A nanobody against an ABM domain-containing protein from Enterobacterales

The starting design is a 121-residue nanobody (VHH) that lies across the beta strands of its target, an ABM domain-containing protein from Enterobacterales. All structures and binding changes here come from a computational model's assessment of each variant, and none is measured.

Target sequence: MSDKPILIIASMIAKPGKGDELYEVLQRCVPPSRLEQGNVHYDLYRSVENSDSFLFHETWKNAAAVDLHEAQPHFLTLLKEAGPLLAEAPLINKI

Starting design: EVQLVESGGGLVQPGGSLRLSCAASGSTSNVFLMAWYRQAPGKGRELVAGIFIADVIFYADSVKGRFTISRDNAKNTLYLQMNSLRPEDTAVYYCAFLIRSDDDGNYYLYWGQGTLVTVSS

The predicted pose of the binder on its target:
């Protein structure tokens, strides 16, 4: 596993008219993610010219921290609740 | 392989304006994010504004309505128009491009050297 910090940039697009609902789902994941020991920062952005478009910008201490995050109840709840609201699969870049 | 050079920083009074430029050279195919970050003394870098693929634009809440990100593809240049500047905007501003390498399929985030913006009376 890599010991270097991992930057995650994840883009999500809601179905038309579902932007506010998706925003609420995504927002609930922010505080518990920031409490994880391996989290450096966890930030959610909403596009001004397309209010259905969202971006997570996250840094984790290492790959093991990302693995732990992806196993957390708040992350799994995010996947379950956001899935039906998305117009397409998220675009996720881990760096 | 990709070089980014920022310019346009300086000393400005509160309420003033600056326009930052970032000139990109080298292999700029497969760009996923073109962004401005800033780093205040003693703090981490934060994403200020970005243009993600398909021209979707994001801003940090602290700069919405005051800053405008834009690009000129013909000149390979990214811009940040900063209006109504406040002392808390004082930081080194960095241009960053997220690019997928054709050689290995991995994503790389390239950084400029930074340009200092100081907002003070």
């Amino acid at each position: 596993m890599s010991d270097k910090p991992i930057l995650i940039i994840a883009s999500m697009i809601a179905k038309p008219g579902k932007g506010d609902e998706l925003y609420e789902v995504l927002q609930r994941c922010v505080p518990p993610s920031r409490l994880e020991q391996g989290n450096v920062h966890y930030d959610l952005y909403r596009s001004v010219e397309n209010s259905d478009s969202f971006l997570f910008h996250e840094t984790w201490k290492n790959a093991a921290a990302v693995d732990l995050h992806e196993a957390q109840p708040h992350f799994l709840t995010l996947l379950k609740e956001a899935g039906p609201l998305l117009a397409e699969a998220p675009l996720i870049n881990k760096i | 392989e990709v070089q980014l050079v920022e310019s346009g920083g300086g000393l400005v009074q509160p309420g003033g304006s600056l326009r930052l430029s970032c000139a990109a050279s080298g292999s700029t195919s497969n760009v996923f994010l073109m962004a401005w970050y800033r780093q205040a003394p003693g703090k981490g870098r934060e994403l200020v504004a970005g243009i993600f693929i398909a021209d979707v634009i994001f801003y940090a809440d602290s700069v919405k309505g005051r800053f405008t990100i834009s690009r000129d593809n013909a000149k390979n240049t990214l811009y940040l128009q900063m209006n109504s500047l406040r002392p808390e905007d004082t930081a080194v501003y960095y241009c960053a491009f997220l690019i997928r390498s054709d050689d290995d399929g991995n994503y790389y985030l390239y950084w400029g050297q930074g340009t200092l913006v100081t907002v003070s009376s």

Residues are numbered sequentially along each chain, not by an antibody scheme. In the binder's CDR2, Phe58 rests against target Tyr45, Arg46, Ser47, Ser53, Phe54 and Leu55, while Phe52 covers target Ser11, Leu55 and Leu91. Binder Ile57 and Tyr59, with framework Lys64, follow the target loop from Ser47 to Glu49. Framework Tyr37 hydrogen bonds to target His57, and framework Leu47 makes a backbone hydrogen bond with target Tyr45. Along the target's C-terminal strand, binder Phe32 and Ile53 meet Leu91, binder Leu98 meets Asn93 and Ile95, and binder Tyr107 meets Asn93. Each step is compared with the parent sequence, meaning the best design up to that point, and all substitutions are in the binder.

Step 1 changes Phe32 to Trp in CDR1 and Tyr59 to Leu in CDR2. The pair is predicted to boost binding, and both substitutions enter the parent sequence. Trp32 lies against target Asn93, whereas the phenylalanine lay against Leu91, and Leu59 keeps the contact with target Val48, a natural partner for an aliphatic side chain. Elsewhere, binder Lys64 gains a hydrogen bond to the backbone of target Arg46, and binder Phe52 loses touch with target Leu91. The new bond may contribute, but neither substitution can be credited alone.

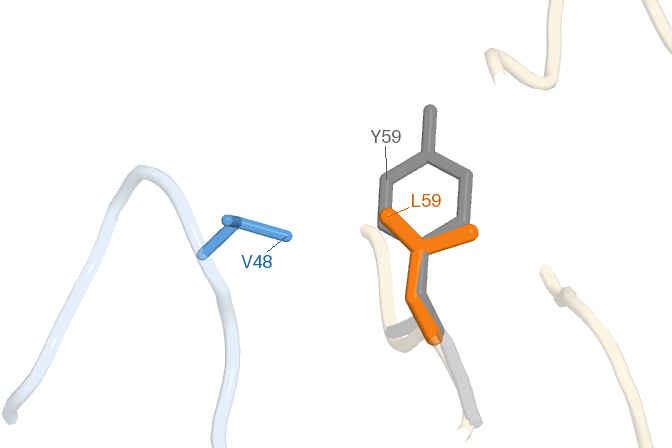
Tyr59 to Leu beside target Val48, with the old side chain in gray, the new one in orange and the target in blue. The close-ups each come from a single predicted structure, whose polar contacts are dashed; the text goes by what most predictions agree on, which may be fewer bonds.

Step 2 returns Leu59 to Tyr and changes Tyr107 to Arg in CDR3. The modelled interface deteriorates sharply, so the parent sequence stands. In the parent, Leu59 touches target Val48, and Tyr107 both rests on and hydrogen bonds to target Asn93. The model cannot place the variant reliably, leaving no new contacts to read. Since the starting design docks with Tyr59, the charged arginine is the likelier cause.

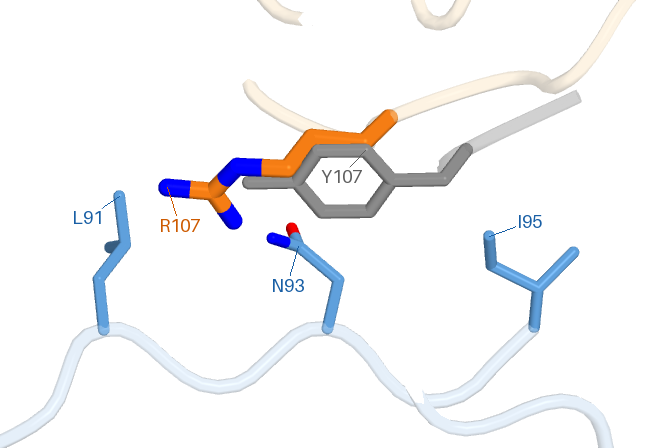
Tyr107 to Arg, with target Leu91, Asn93 and Ile95.

Step 3 combines Phe58 to Ile with Tyr107 to Ser. This variant is far less likely to bind, by the model, and is set aside. Its position on the target is uncertain. A branched isoleucine may be unable to reproduce the flat ring's reach from target Tyr45 to Leu55, while serine removes most of the side chain that covered target Asn93.

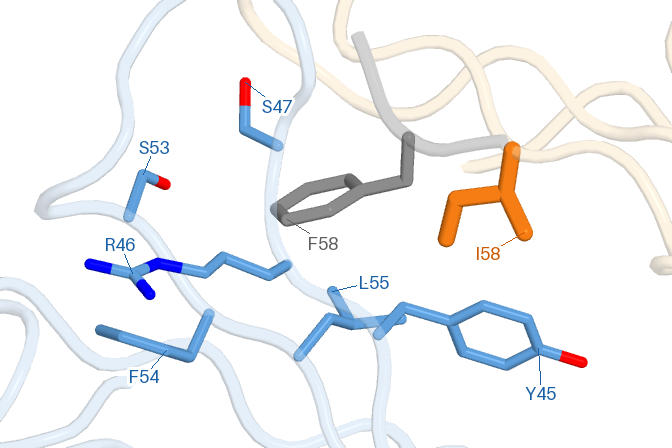
Phe58 to Ile among target Tyr45 to Ser47 and Ser53 to Leu55.

Step 4 changes Phe58 to Arg and, in CDR3, Leu98 to Ala. Together they are predicted to diminish binding greatly, and neither is kept. No dependable complex emerges, but the parent suggests two costs: arginine brings a charge to the patch the phenyl ring occupied, and alanine is probably too short to keep the leucine's contact with target Ile95.

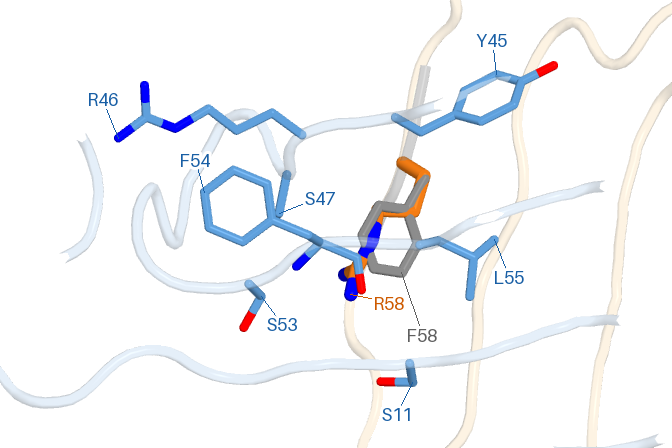
Phe58 to Arg, overlaid on the parent's pose, near target Ser11, Tyr45, Arg46 and Leu55.

Step 5 substitutes Phe52 to Val in CDR2 and Leu109 to Tyr in CDR3. The modelled interface deteriorates severely, and the parent sequence is unchanged. There, Phe52 sits on target Ser11 and Leu55, while Leu109 only grazes target Leu7. Valine may leave a gap over the strands, or tyrosine may crowd the edge, but the variant's placement is too doubtful to tell.

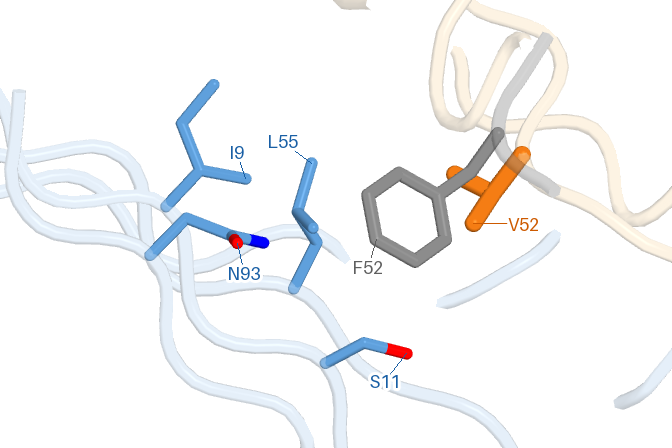
Phe52 to Val, with target Ile9, Ser11, Leu55 and Asn93.

Step 6 pairs Phe58 to Met with Tyr107 to Phe. By the model, the result is much less likely to bind, and it is dropped. Both substitutions are chemically mild, yet the model no longer settles on a binding mode. Methionine is hydrophobic but lacks a rigid ring to lay against target Tyr45 and Phe54, and phenylalanine at 107 lacks the hydroxyl that may supply the bond to target Asn93. Either loss could matter.

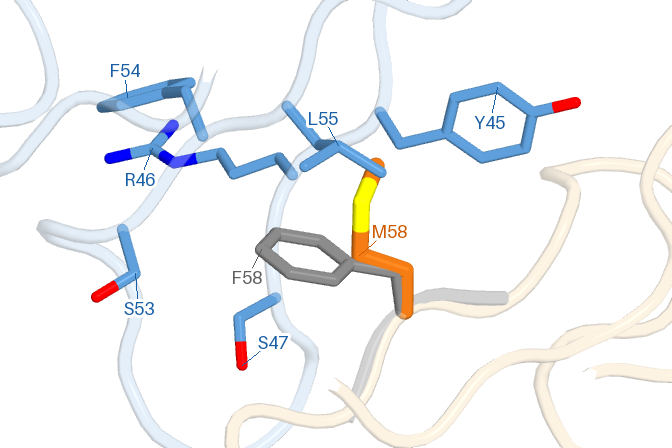
Phe58 to Met, overlaid on the parent's pose, near target Tyr45, Arg46, Phe54 and Leu55.

Step 7 changes Phe58 to Arg and Tyr107 to Thr. The combination is predicted to diminish binding steeply and is not carried forward. With no trustworthy structure, the reason is an inference: the new arginine would put a positive charge near target Arg46, and threonine offers target Asn93 much less surface than tyrosine does.

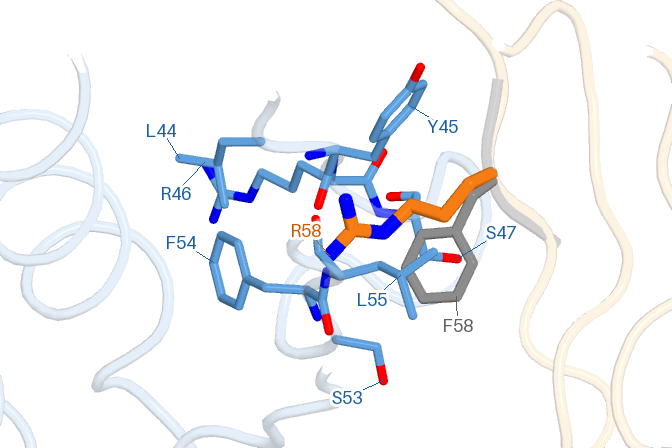
Phe58 to Arg, overlaid on the parent's pose, with target Leu44 to Ser47 and Ser53 to Leu55.

Step 8 takes Phe58 to Leu and Leu98 to Val. The modelled interface deteriorates greatly, leaving the parent sequence in place. Both side chains stay nonpolar but shrink, one facing the patch around target Phe54 and the other facing target Ile95. The variant has no well-defined docking, which suggests that at least one of these sites needs a particular size and shape as well as hydrophobicity.

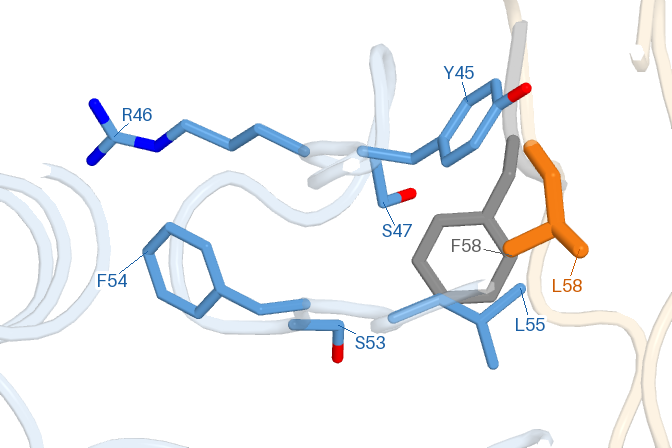
Phe58 to Leu, overlaid on the parent's pose, beside target Tyr45, Ser47, Phe54 and Leu55.

Step 9 makes two CDR2 substitutions, Phe52 to Thr and Ile57 to Asn. The design becomes far less likely to bind, by the model, and both are discarded. In the parent, Ile57 leans on target Glu49 and forms a backbone hydrogen bond with target Ser47. Asparagine could in principle keep that bond, but the predicted complex is too uncertain to show it. Losing nonpolar surface here and over target Leu55 is a plausible cause.

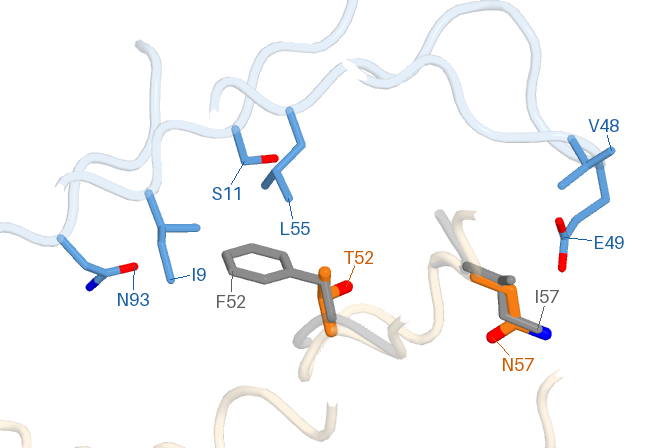
Phe52 to Thr and Ile57 to Asn, overlaid on the parent's pose, near target Ser11, Val48, Glu49 and Leu55.

Step 10 changes Val56 to Tyr and Ile57 to Thr, neighbours in CDR2. These are predicted to diminish binding heavily, so the parent sequence stays. Val56 only brushes target Ser47 and Ser53, and there may be no room for a tyrosine, while threonine trims the side chain that meets target Glu49. The model gives no reliable arrangement in which to check either idea.

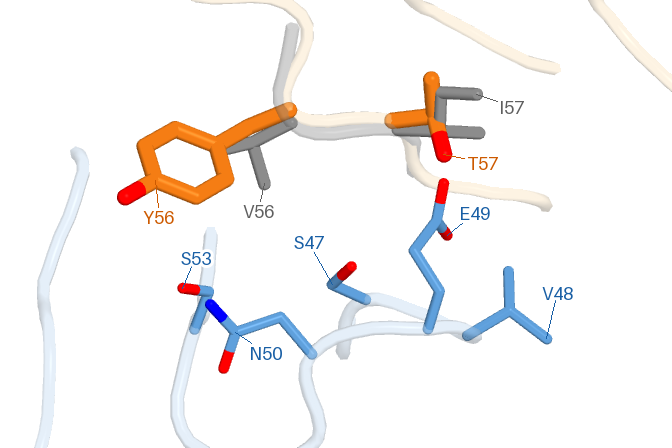
Val56 to Tyr and Ile57 to Thr, overlaid on the parent's pose, with target Ser47 to Asn50 and Ser53.

Step 11 combines Leu33 to Val in CDR1 with Ile57 to Val. The modelled interface deteriorates sharply, and the variant is left behind. Each side chain loses just one carbon, and Leu33 has only a glancing contact with target Ile9, yet the binder can no longer be placed with confidence. The contacts do not explain so large an effect.

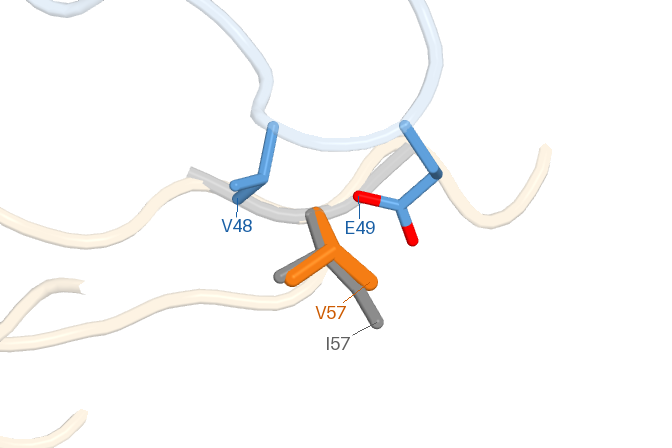
Ile57 to Val, overlaid on the parent's pose, beside target Val48 and Glu49.

Step 12 substitutes Phe58 to Ile and Tyr107 to Trp. The model finds this design much less likely to bind, and it is not retained. Its docking is unresolved, as in step 3. Isoleucine at 58 thus fares poorly whether the residue facing target Asn93 is small or a large aromatic, which points toward the loss of the Phe58 ring without isolating it.

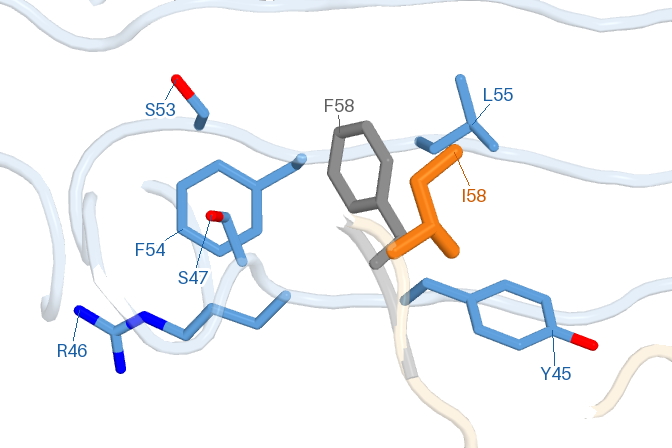
Phe58 to Ile, overlaid on the parent's pose, near target Tyr45, Ser53, Phe54 and Leu55.

Step 13 changes Phe52 to Ser and Ile57 to Leu. The pair is predicted to diminish binding by a wide margin, and the parent sequence holds. No credible new contacts are available. Serine probably leaves target Ser11 and Leu55 uncovered, in line with the valine and threonine variants at 52, although leucine's different branching beside target Glu49 may also count.

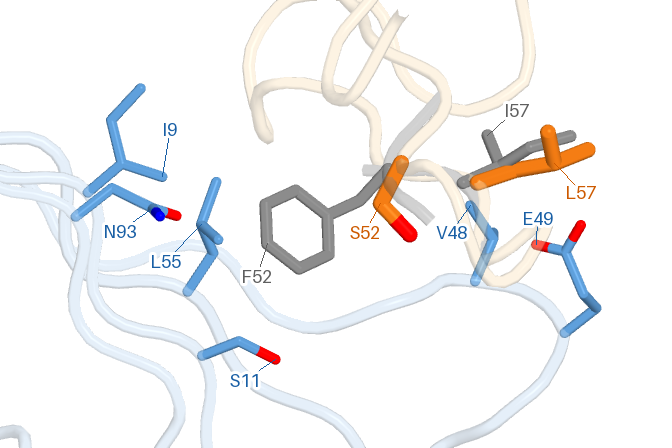
Ile57 to Leu and Phe52 to Ser, overlaid on the parent's pose, near target Ser11, Val48, Glu49 and Leu55.

Step 14 takes Trp32 to Val and Tyr107 to Leu. The modelled interface improves, and both substitutions join the parent sequence. Val32 only skims target Asn93, where the tryptophan rested. Leu107 gives up the tyrosine's hydrogen bond but stays against target Asn93 and also reaches the nonpolar Ile95. Meanwhile binder Arg100 gains a hydrogen bond to target Asn93, and binder Phe52 recovers its contact with target Leu91. Smaller side chains may let the binder sit more snugly on this strand, though the gain belongs to the pair.

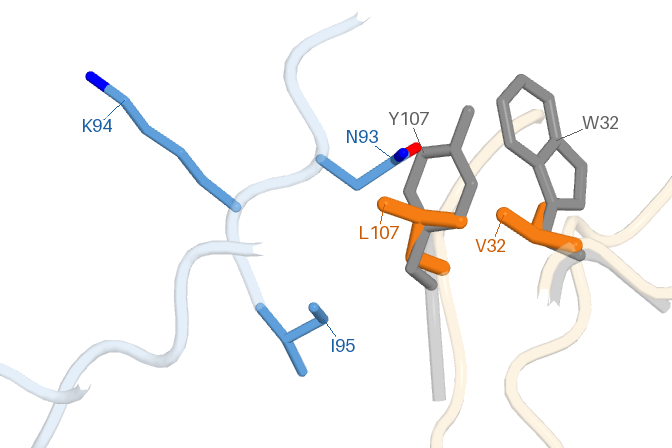
Tyr107 to Leu and Trp32 to Val, with target Asn93, Lys94 and Ile95.

Step 15 changes Leu33 to Ile and Leu107 to Gln. Compared with the new parent sequence, the variant is far less likely to bind, by the model, and is set aside. Its placement is uncertain. Glutamine would offer a polar amide where leucine meets target Ile95, a likely cost, but the change in branching beside target Ile9 could also be responsible.

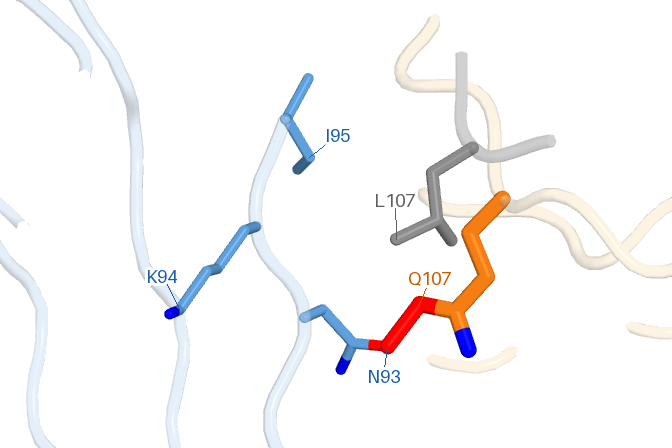
Leu107 to Gln, with target Asn93, Lys94 and Ile95.

Step 16 pairs Val32 to Ser with Leu33 to Ile. The substitutions are predicted to diminish binding severely, and neither is adopted. Val32 and Leu33 make only faint contact with target Asn93 and Ile9, respectively, so contacts do not account for the loss of a well-defined complex. Every variant with a beta-branched residue at 33 fares badly, hinting that Leu33 supports the shape of the binder's own loops.

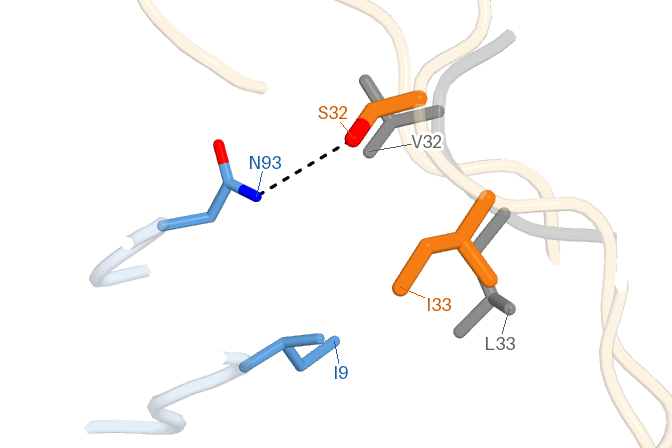
Leu33 to Ile and Val32 to Ser, overlaid on the parent's pose, with target Ile9 and Asn93.

The best design overall comes from step 14 and differs from the start by Phe32 to Val, Tyr59 to Leu and Tyr107 to Leu. By the model, it is far more likely to bind than the starting design, and its interface is predicted with confidence.

Final design: EVQLVESGGGLVQPGGSLRLSCAASGSTSNVVLMAWYRQAPGKGRELVAGIFIADVIFLADSVKGRFTISRDNAKNTLYLQMNSLRPEDTAVYYCAFLIRSDDDGNLYLYWGQGTLVTVSS

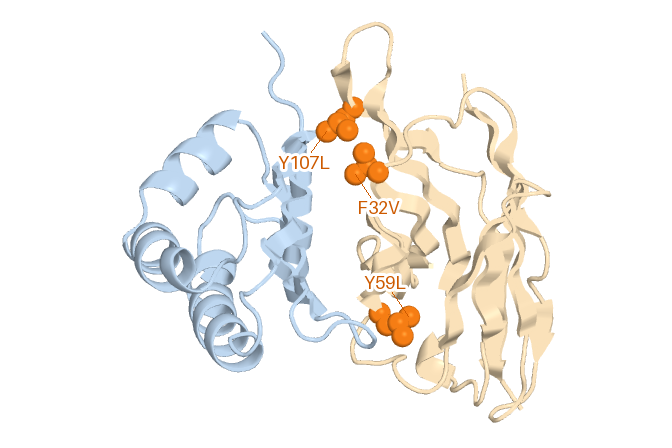
The whole final complex, with the target in pale blue, the binder in pale orange and the side chains that differ from the start as orange spheres.

The predictions favor a binder with two aromatic anchors in CDR2: Phe58 on the patch around target Tyr45 and Phe54, and Phe52 over target Ser11, Leu55 and Leu91. Around them, binder Tyr37, Leu47, Ile57 and Lys64 hydrogen bond to target His57, Tyr45, Ser47 and Arg46, respectively, so the framework is part of the binding surface. On the target's C-terminal strand, the favored arrangement has aliphatic binder Leu98 and Leu107 against Ile95, with binder Arg100 as a polar partner for Asn93. Modest nonpolar residues serve at binder positions 32 and 59.

The predictions disfavor variants that lose the ring at binder position 52 or 58, shorten Leu98, put Arg, Ser, Thr or Gln at 107, or replace Leu33 or Ile57 even conservatively. Because every substitution comes with a partner, these cautions rest on recurring patterns, the best supported of which is to keep Phe58.